Fitting a minibinder to a putative sulfurtransferase

The landmark of this site is a tryptophan, the second of two that sit side by side in a helix of the target, a putative 3-mercaptopyruvate sulfurtransferase from Actinomycetes. Facing it is a 77-residue minibinder of three helices. All structures and effects on binding described here are computed estimates, and none has been tested experimentally.

Target sequence: MSDVLVTPLDLAEMLLGTPPVVLDVRWQLGDFDGREAYRDGHIPGAVYADLDTELAAPPSGAVGGRHPIPAIEDLQAAARSWGITDGVPVVVYDDSGNLAAARAWWLLRWAGLADVRLLDGGLAAWTAEGLRTTTGDGGRPRAGKVTLTGGNLPLATIDDVASGTARGSLRRQRGDGEFLRASATQRPRPPALGHP

Starting binder sequence: GSSSELKELKEYLFKKLEKIVKKYSPYLSEEDQEALKVTIERMKEFFKKSGLSFEDFNEMFDFYVELMELMIKGNQQ

Here is the predicted structure of the unmutated complex.
């Protein structure tokens, strides 16, 4: 059994028994509306978690554009609004390789929740198993009673700080905003990101 | 422990990134494909040495954002 993953079939069985809190963390850059995607279909009982406003602080003016770690008090308020209570398992999912859901996983673990898992294969795997989705805004969950405490995972290591120049160089070589040029006169049209 | 969970998650997410890159890189220019290949190799070396800090996960997220930017531009053609 994976400590960080849950299969669609195992999650479906949990939902029939003692349901975890399930978070829909669908996010894309630009004019993506994750709440609209949620309304169009989500795992039964899932609550939408907004990455930009509930899993991030407002961007810093110094760096701009990035997703800072939220204040623990703000994360606690969000977690309670999703119905998270101490001792209840949490399952998080998205439709983009769980990269957005992993941010939720990390923040909740950093905040002291012990049982947080990613849905293996995300929403696409859920539907590929023939499992039902529900439309609409979902019910408003009863506010949870979780108490969060930061610092249960590291924000940066000594190696991260000491090697920050090398790691920064690995992430963005140019630094002037012209990192990747996507102009290609004869490239085929790519498939949409949400389809594995 | 939390160290083994973070390692499992790190390996899982990196495999997902590799699949995404393999699926979409043919739609990028050769220049962008080469830049992406260099970045992925450096990311692999980073993952061998790094812990599982927030900054580690945020770096993977930033890479995914860059891939989405490339595909948005490709779809506008």

That tryptophan is the target's W106. At the start, the binder's third helix rests on it through F54 and F57, while the first helix lies against its neighbor W105. Substitutions are always in the binder, and each trial is compared with the parent sequence, the best design up to that point.

Trial 1 makes M68R in the third helix, where methionine lies against the target's W27, Q28, L29 and L193. The variant ranks about the same, and the parent sequence stays. Arginine keeps only L193, while binder I72 picks up L29. The methionine's wider packing therefore seems dispensable.

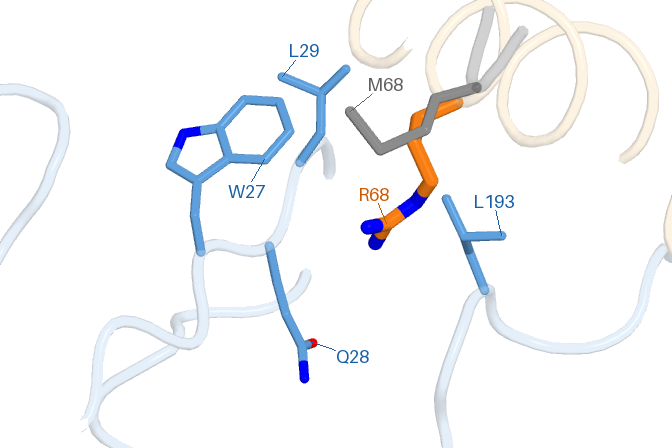
M68R beside target W27, Q28, L29 and L193, with the old side chain in gray, the new one in orange and target residues in blue. These views use one predicted model apiece and draw its polar contacts as dashes; some don't hold up in repeat predictions, and the text doesn't count them.

Trial 2 combines L9T + Y27F + Q77E. In the first helix, L9 touches the target's W105 and Y27 its P191, while Q77, at the chain's end, has no stable partner. The modelled interaction gets much weaker. The binder adopts another pose, in which none of the new residues holds a contact. A small, polar threonine probably covers tryptophan less well than leucine does, but the blame cannot be assigned to one substitution.

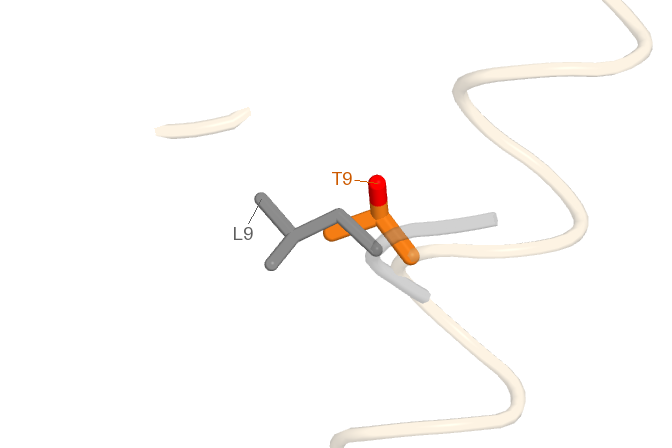
L9T, with the old binder laid onto the new pose and no target residue near enough to draw.

Trial 3 changes that same leucine on target W105 alone, with L9P. This design ranks worse. Proline makes no lasting contact, and the binder again sits differently. Proline lacks the backbone NH that a helix needs, so distortion may add to the cost of losing a hydrophobic contact.

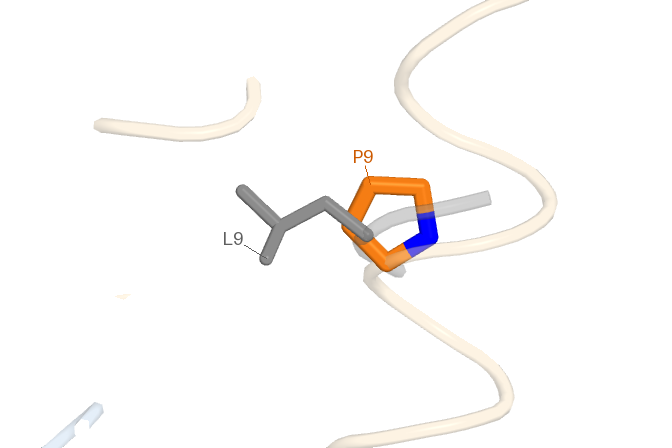
L9P, with the old binder laid onto the new pose and no target residue in range.

Trial 4 is Y64F, which removes the hydroxyl from a third-helix tyrosine that touches the target's S96, L99 and L193. The ranking hardly moves, and the parent sequence is kept. Phenylalanine retains only L99 in a shifted pose, and binder E59 loses its salt bridge to target R167. The hydroxyl appears to matter little in this design.

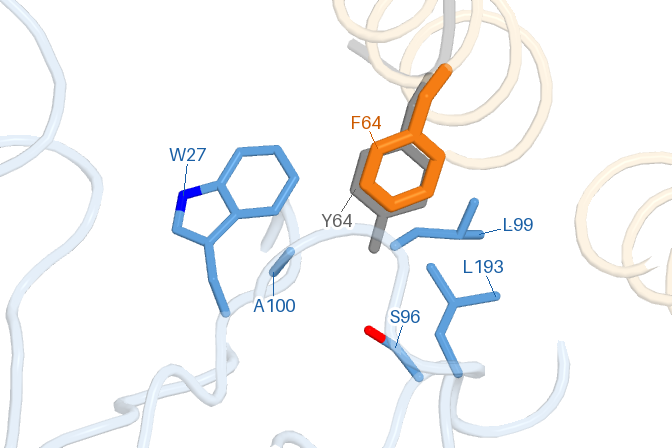
Y64F among target W27, S96, L99, A100 and L193.

Trial 5 brings together E8T + D62W + Y64Q. Binder E8 hydrogen bonds to the target's S2 and touches V4, D62 forms a salt bridge with target R171, and Y64 lies on S96, L99 and L193. The result ranks far worse. The binder cannot be placed reliably, so there are no new contacts to interpret. Giving up a hydrogen bond, a charge pair and an aromatic ring at once could explain this, although their shares are unknown.

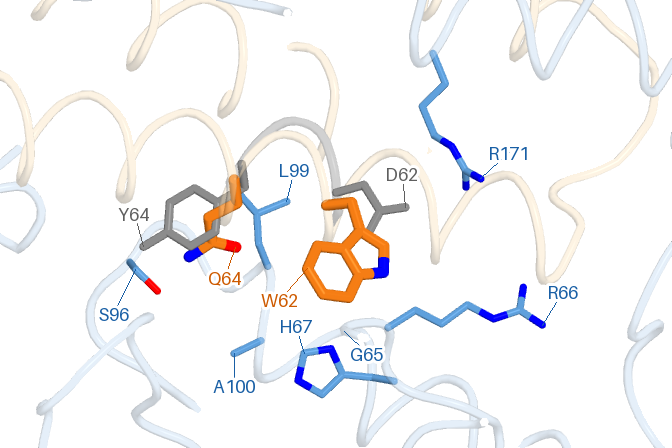
D62W + Y64Q laid onto the earlier design's pose, near target R66, H67, S96, L99 and R171.

Trial 6, Y64I, puts a branched aliphatic side chain in place of the tyrosine on target S96, L99 and L193. The modelled interaction weakens. Isoleucine touches only L99, and binder K16 leaves target G97. Phenylalanine kept that same L99 contact without penalty, so the difference may lie in a ring's flat shape or in isoleucine's poorer fit to a helix.

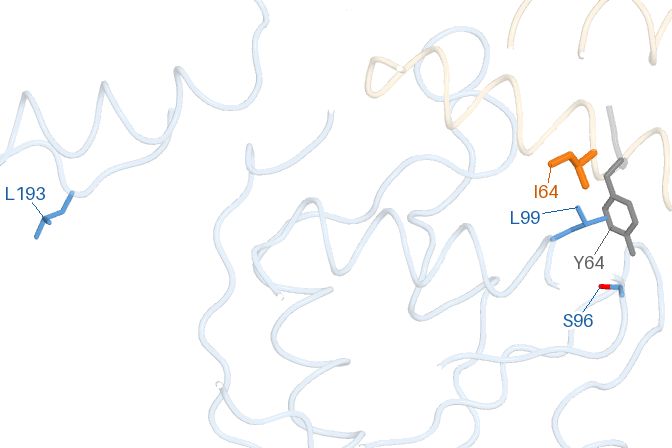
Y64I with target S96, L99 and L193.

Trial 7 tries Y64M, replacing the ring at those same target residues with a flexible chain. It ranks far below the parent sequence. Methionine also reaches only L99, but the pose shifts and binder Y12 loses its hydrogen bonds to target D120 and the G121 backbone. Methionine suits helices well, so the simplest inference from the whole series is that position 64 needs an aromatic ring, and that hydrophobicity alone is not enough.

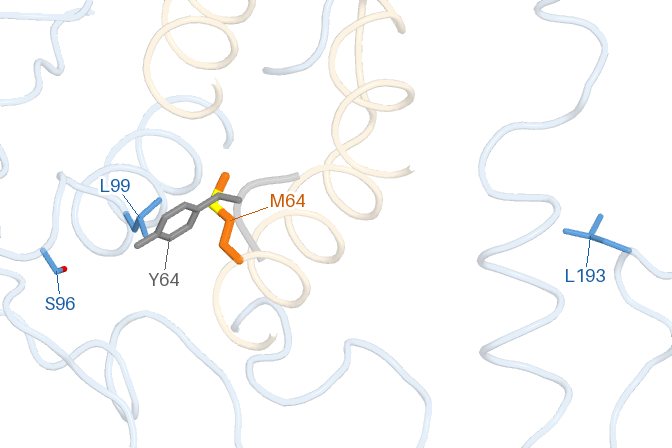
Y64M with target S96, L99 and L193.

Trial 8 makes K16Q in the first helix, where lysine rests against the target's loop residue G97. The modelled interaction gets stronger, and this variant becomes the parent sequence. Glutamine stays on G97, and in a shifted pose binder Y64 gains target W27, while some contacts elsewhere, including the salt bridge from binder E59 to target R167, are lost. A neutral amide may be easier than a charge to bury against this loop, though the contacts do not settle the reason.

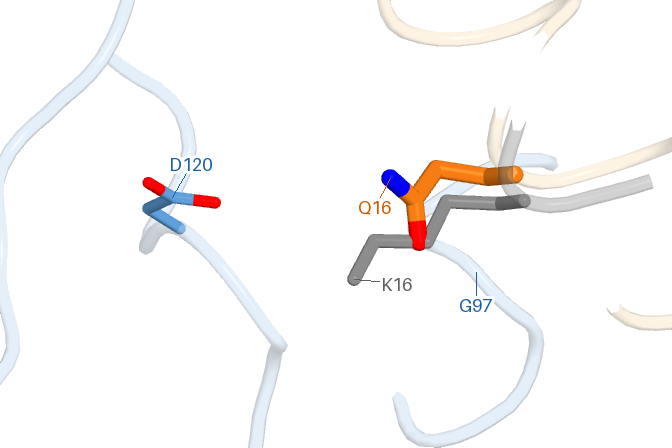
K16Q near target G97 and D120.

Trial 9 applies F14L + F54A + M68R. F14 has no regular target partner, and M68 now only grazes target L29. F54, at the start of the third helix, packs against the target's R103, W106, L107 and L155, and its backbone hydrogen bonds with P154 and L155. The combination ranks much worse. L14 remains out of contact, and A54 touches only target I69 and W106, without those backbone bonds. R68 gains a hydrogen bond to target Q28 and a salt bridge to D95, which do not rescue the design. The lost phenyl ring is the likeliest cause, but it is not tested separately.

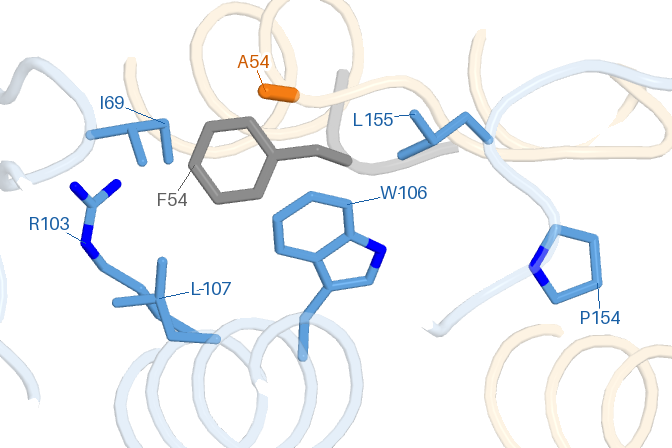
F54A amid target I69, R103, W106, L107, P154 and L155.

Trial 10 takes F14L by itself, at a first-helix position with no persistent target contact. The modelled interaction is essentially unchanged, so the substitution is not adopted. Leucine finds no partner either. This makes F14L an unlikely cause of the previous drop and, since M68R was tolerated earlier, adds to the suspicion of F54A.

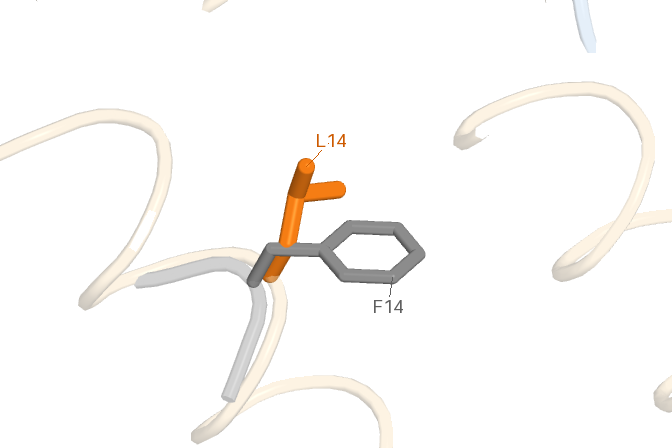
F14L, with no target residue close enough to show.

Trial 11, M68Y, places a ring where methionine brushes target L29. The variant ranks worse. Tyrosine packs against and hydrogen bonds to target Q28, but the pose shifts, breaking the hydrogen bond from binder S53 to target D160 and the salt bridge from binder E69 to target R66. Perhaps this position accommodates flexible chains, such as methionine and arginine, more easily than a rigid ring.

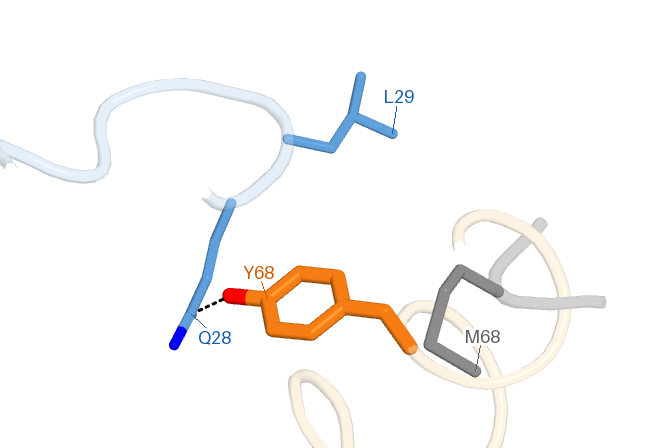
M68Y beside target Q28 and L29.

Trial 12 shortens a side chain late in the third helix with I72V; the isoleucine touches target Q186. The ranking stays level, and the parent sequence is retained. Valine makes only a glancing contact with target L29, which suggests that this position carries little of the interface.

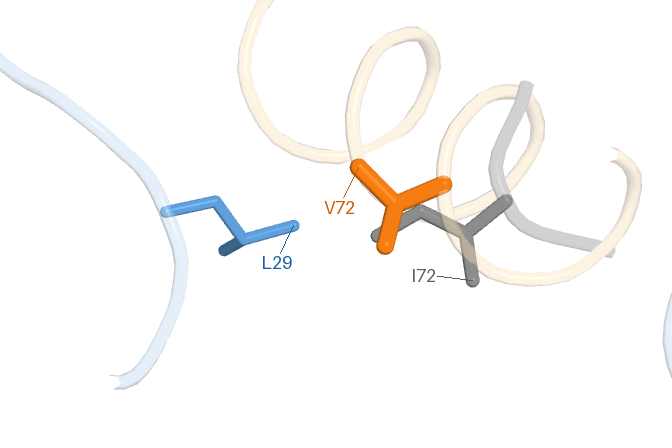
I72V near target L29, with the old binder laid onto the new pose.

Trial 13 joins I20T + Y27K + F54P. I20 skims the target's S96, G97 and L99, Y27 lies on P191, and F54 is set among R103, W106, L107 and L155. The modelled interaction gets weaker. T20 and K27 have no stable contacts, and P54 touches target W106 and W110 but loses the backbone bonds to P154 and L155. Each substitution gives up nonpolar surface, so any of them could contribute.

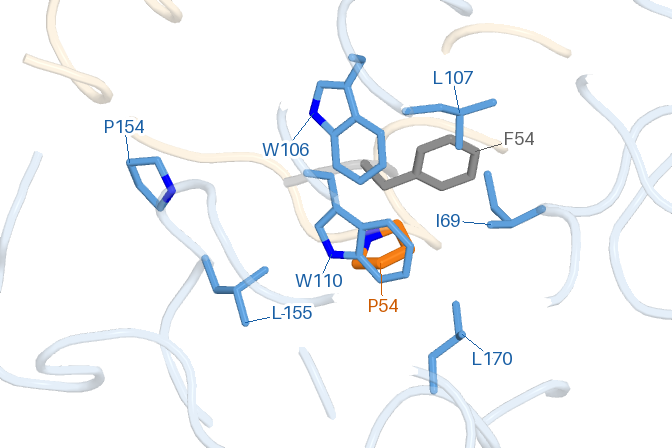
F54P with target I69, W106, L107, W110, P154, L155 and L170.

Trial 14 is D56E, which lengthens an acidic third-helix residue lying near the like charge of target D160. It ranks far worse. In the shifted pose, glutamate just reaches target L29, while binder F57 loses W106, L9 loses L118 and S53 loses its hydrogen bond to D160. The contacts do not show why one extra methylene moves so much, but a chemically conservative substitution is evidently not always a safe one.

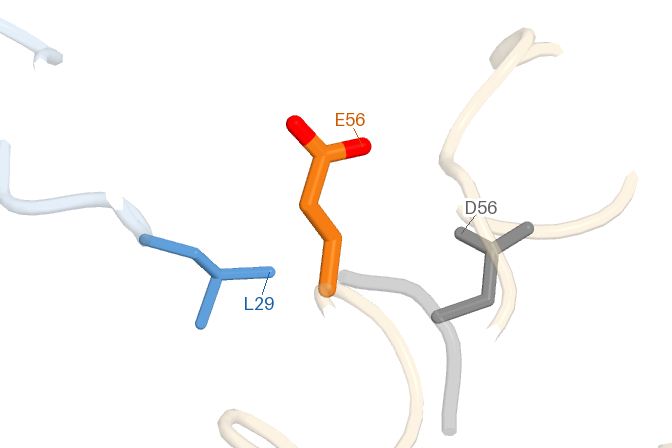
D56E near target L29, with the old binder laid onto the new pose.

Trial 15 introduces L9F + Y27W + M68R. L9 touches the target's V4, W105 and L118, Y27 rests on P191, and M68 grazes L29. This design ranks better, and all three substitutions pass into the parent sequence. F9 keeps the leucine's partners and adds target A102 and W106. The binder's new W27 spreads along target P188, R189, P190 and P191, and R68 lies on L193. Fuller filling of a hydrophobic patch and the affinity of aromatic faces for proline rings are plausible reasons for the predicted gain, though neither aromatic substitution is tested alone.

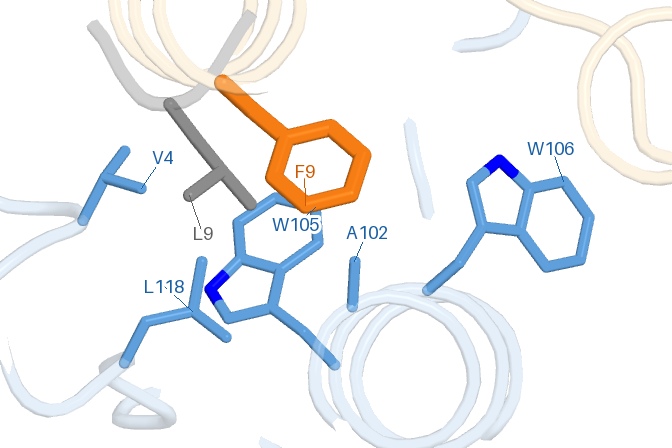
L9F among target V4, A102, W105, W106 and L118.

Trial 16 makes F63D in the third helix, where phenylalanine packs against the target's F179 and L180. The modelled interaction holds about steady, and the parent sequence stays. Aspartate has no lasting contact, but the pose shifts and binder Y12 regains its hydrogen bonds to target D120 and G121. These may offset the loss, or the packing on this loop may simply be worth little.

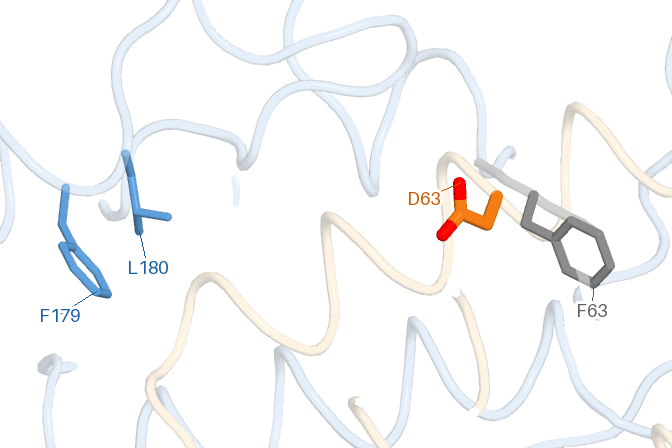
F63D beside target F179 and L180.

Trial 17 combines K48Y + K49N + F54A. The lysines, at the end of the second helix and in the following loop, have no regular target partners, whereas F54 is surrounded by the target's P68, I69, R103, W106 and L107. The variant ranks far worse. Y48 and N49 stay out of contact, A54 keeps only I69, and binder F57 loses target A102 as the pose shifts. Every variant lacking F54 has fallen behind, which points to its ring as an anchor, although other substitutions always accompany its removal.

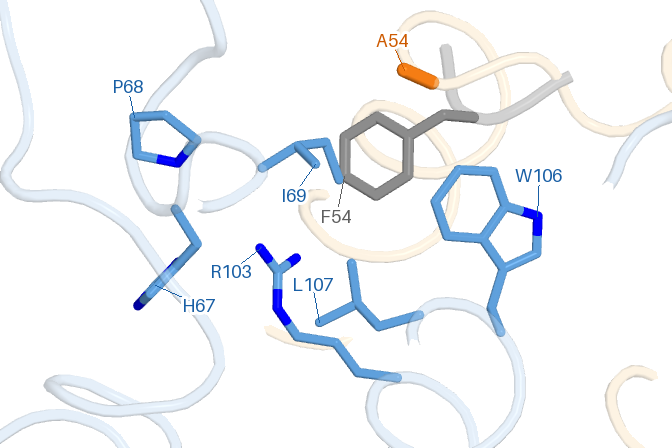
F54A with target H67, P68, I69, R103, W106 and L107.

The best design overall comes from trial 15 and carries L9F + K16Q + Y27W + M68R. It ranks far better than the starting design, and its interface is predicted with confidence.

Final binder sequence: GSSSELKEFKEYLFKQLEKIVKKYSPWLSEEDQEALKVTIERMKEFFKKSGLSFEDFNEMFDFYVELRELMIKGNQQ

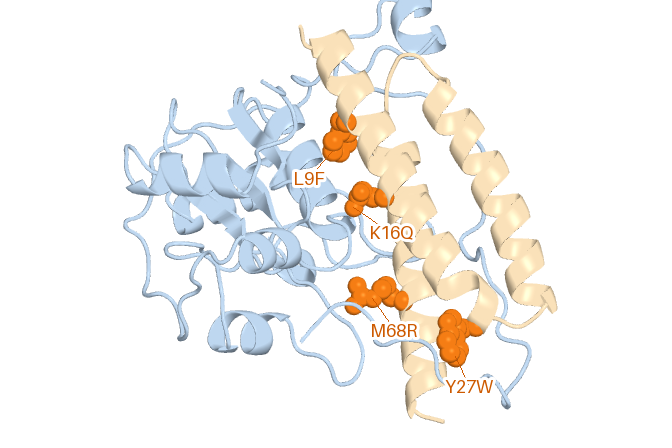
The final complex, with the target in pale blue, the binder in pale orange and the side chains that differ from the start as orange spheres.

For this target, the predictions favor large aromatic side chains around W106. Binder F9 covers W105 and W106, F54 fits between W106 and the loop bearing P68 and I69, and F57, never substituted, also lies on W106. They favor an aromatic ring at binder position 64, against target L99, and a neutral glutamine at 16, which in the final model hydrogen bonds to the target's G97 backbone. Tryptophan at binder position 27 appears to suit the target's proline-rich stretch from P188 to P191, though the evidence comes from a combined substitution.

Binder positions 14, 63 and 72 tolerate the substitutions tried, and 68 accepts methionine or arginine. The predictions argue against threonine or proline at 9, small residues at 54, nonaromatic residues at 64, tyrosine at 68 and glutamate in place of D56.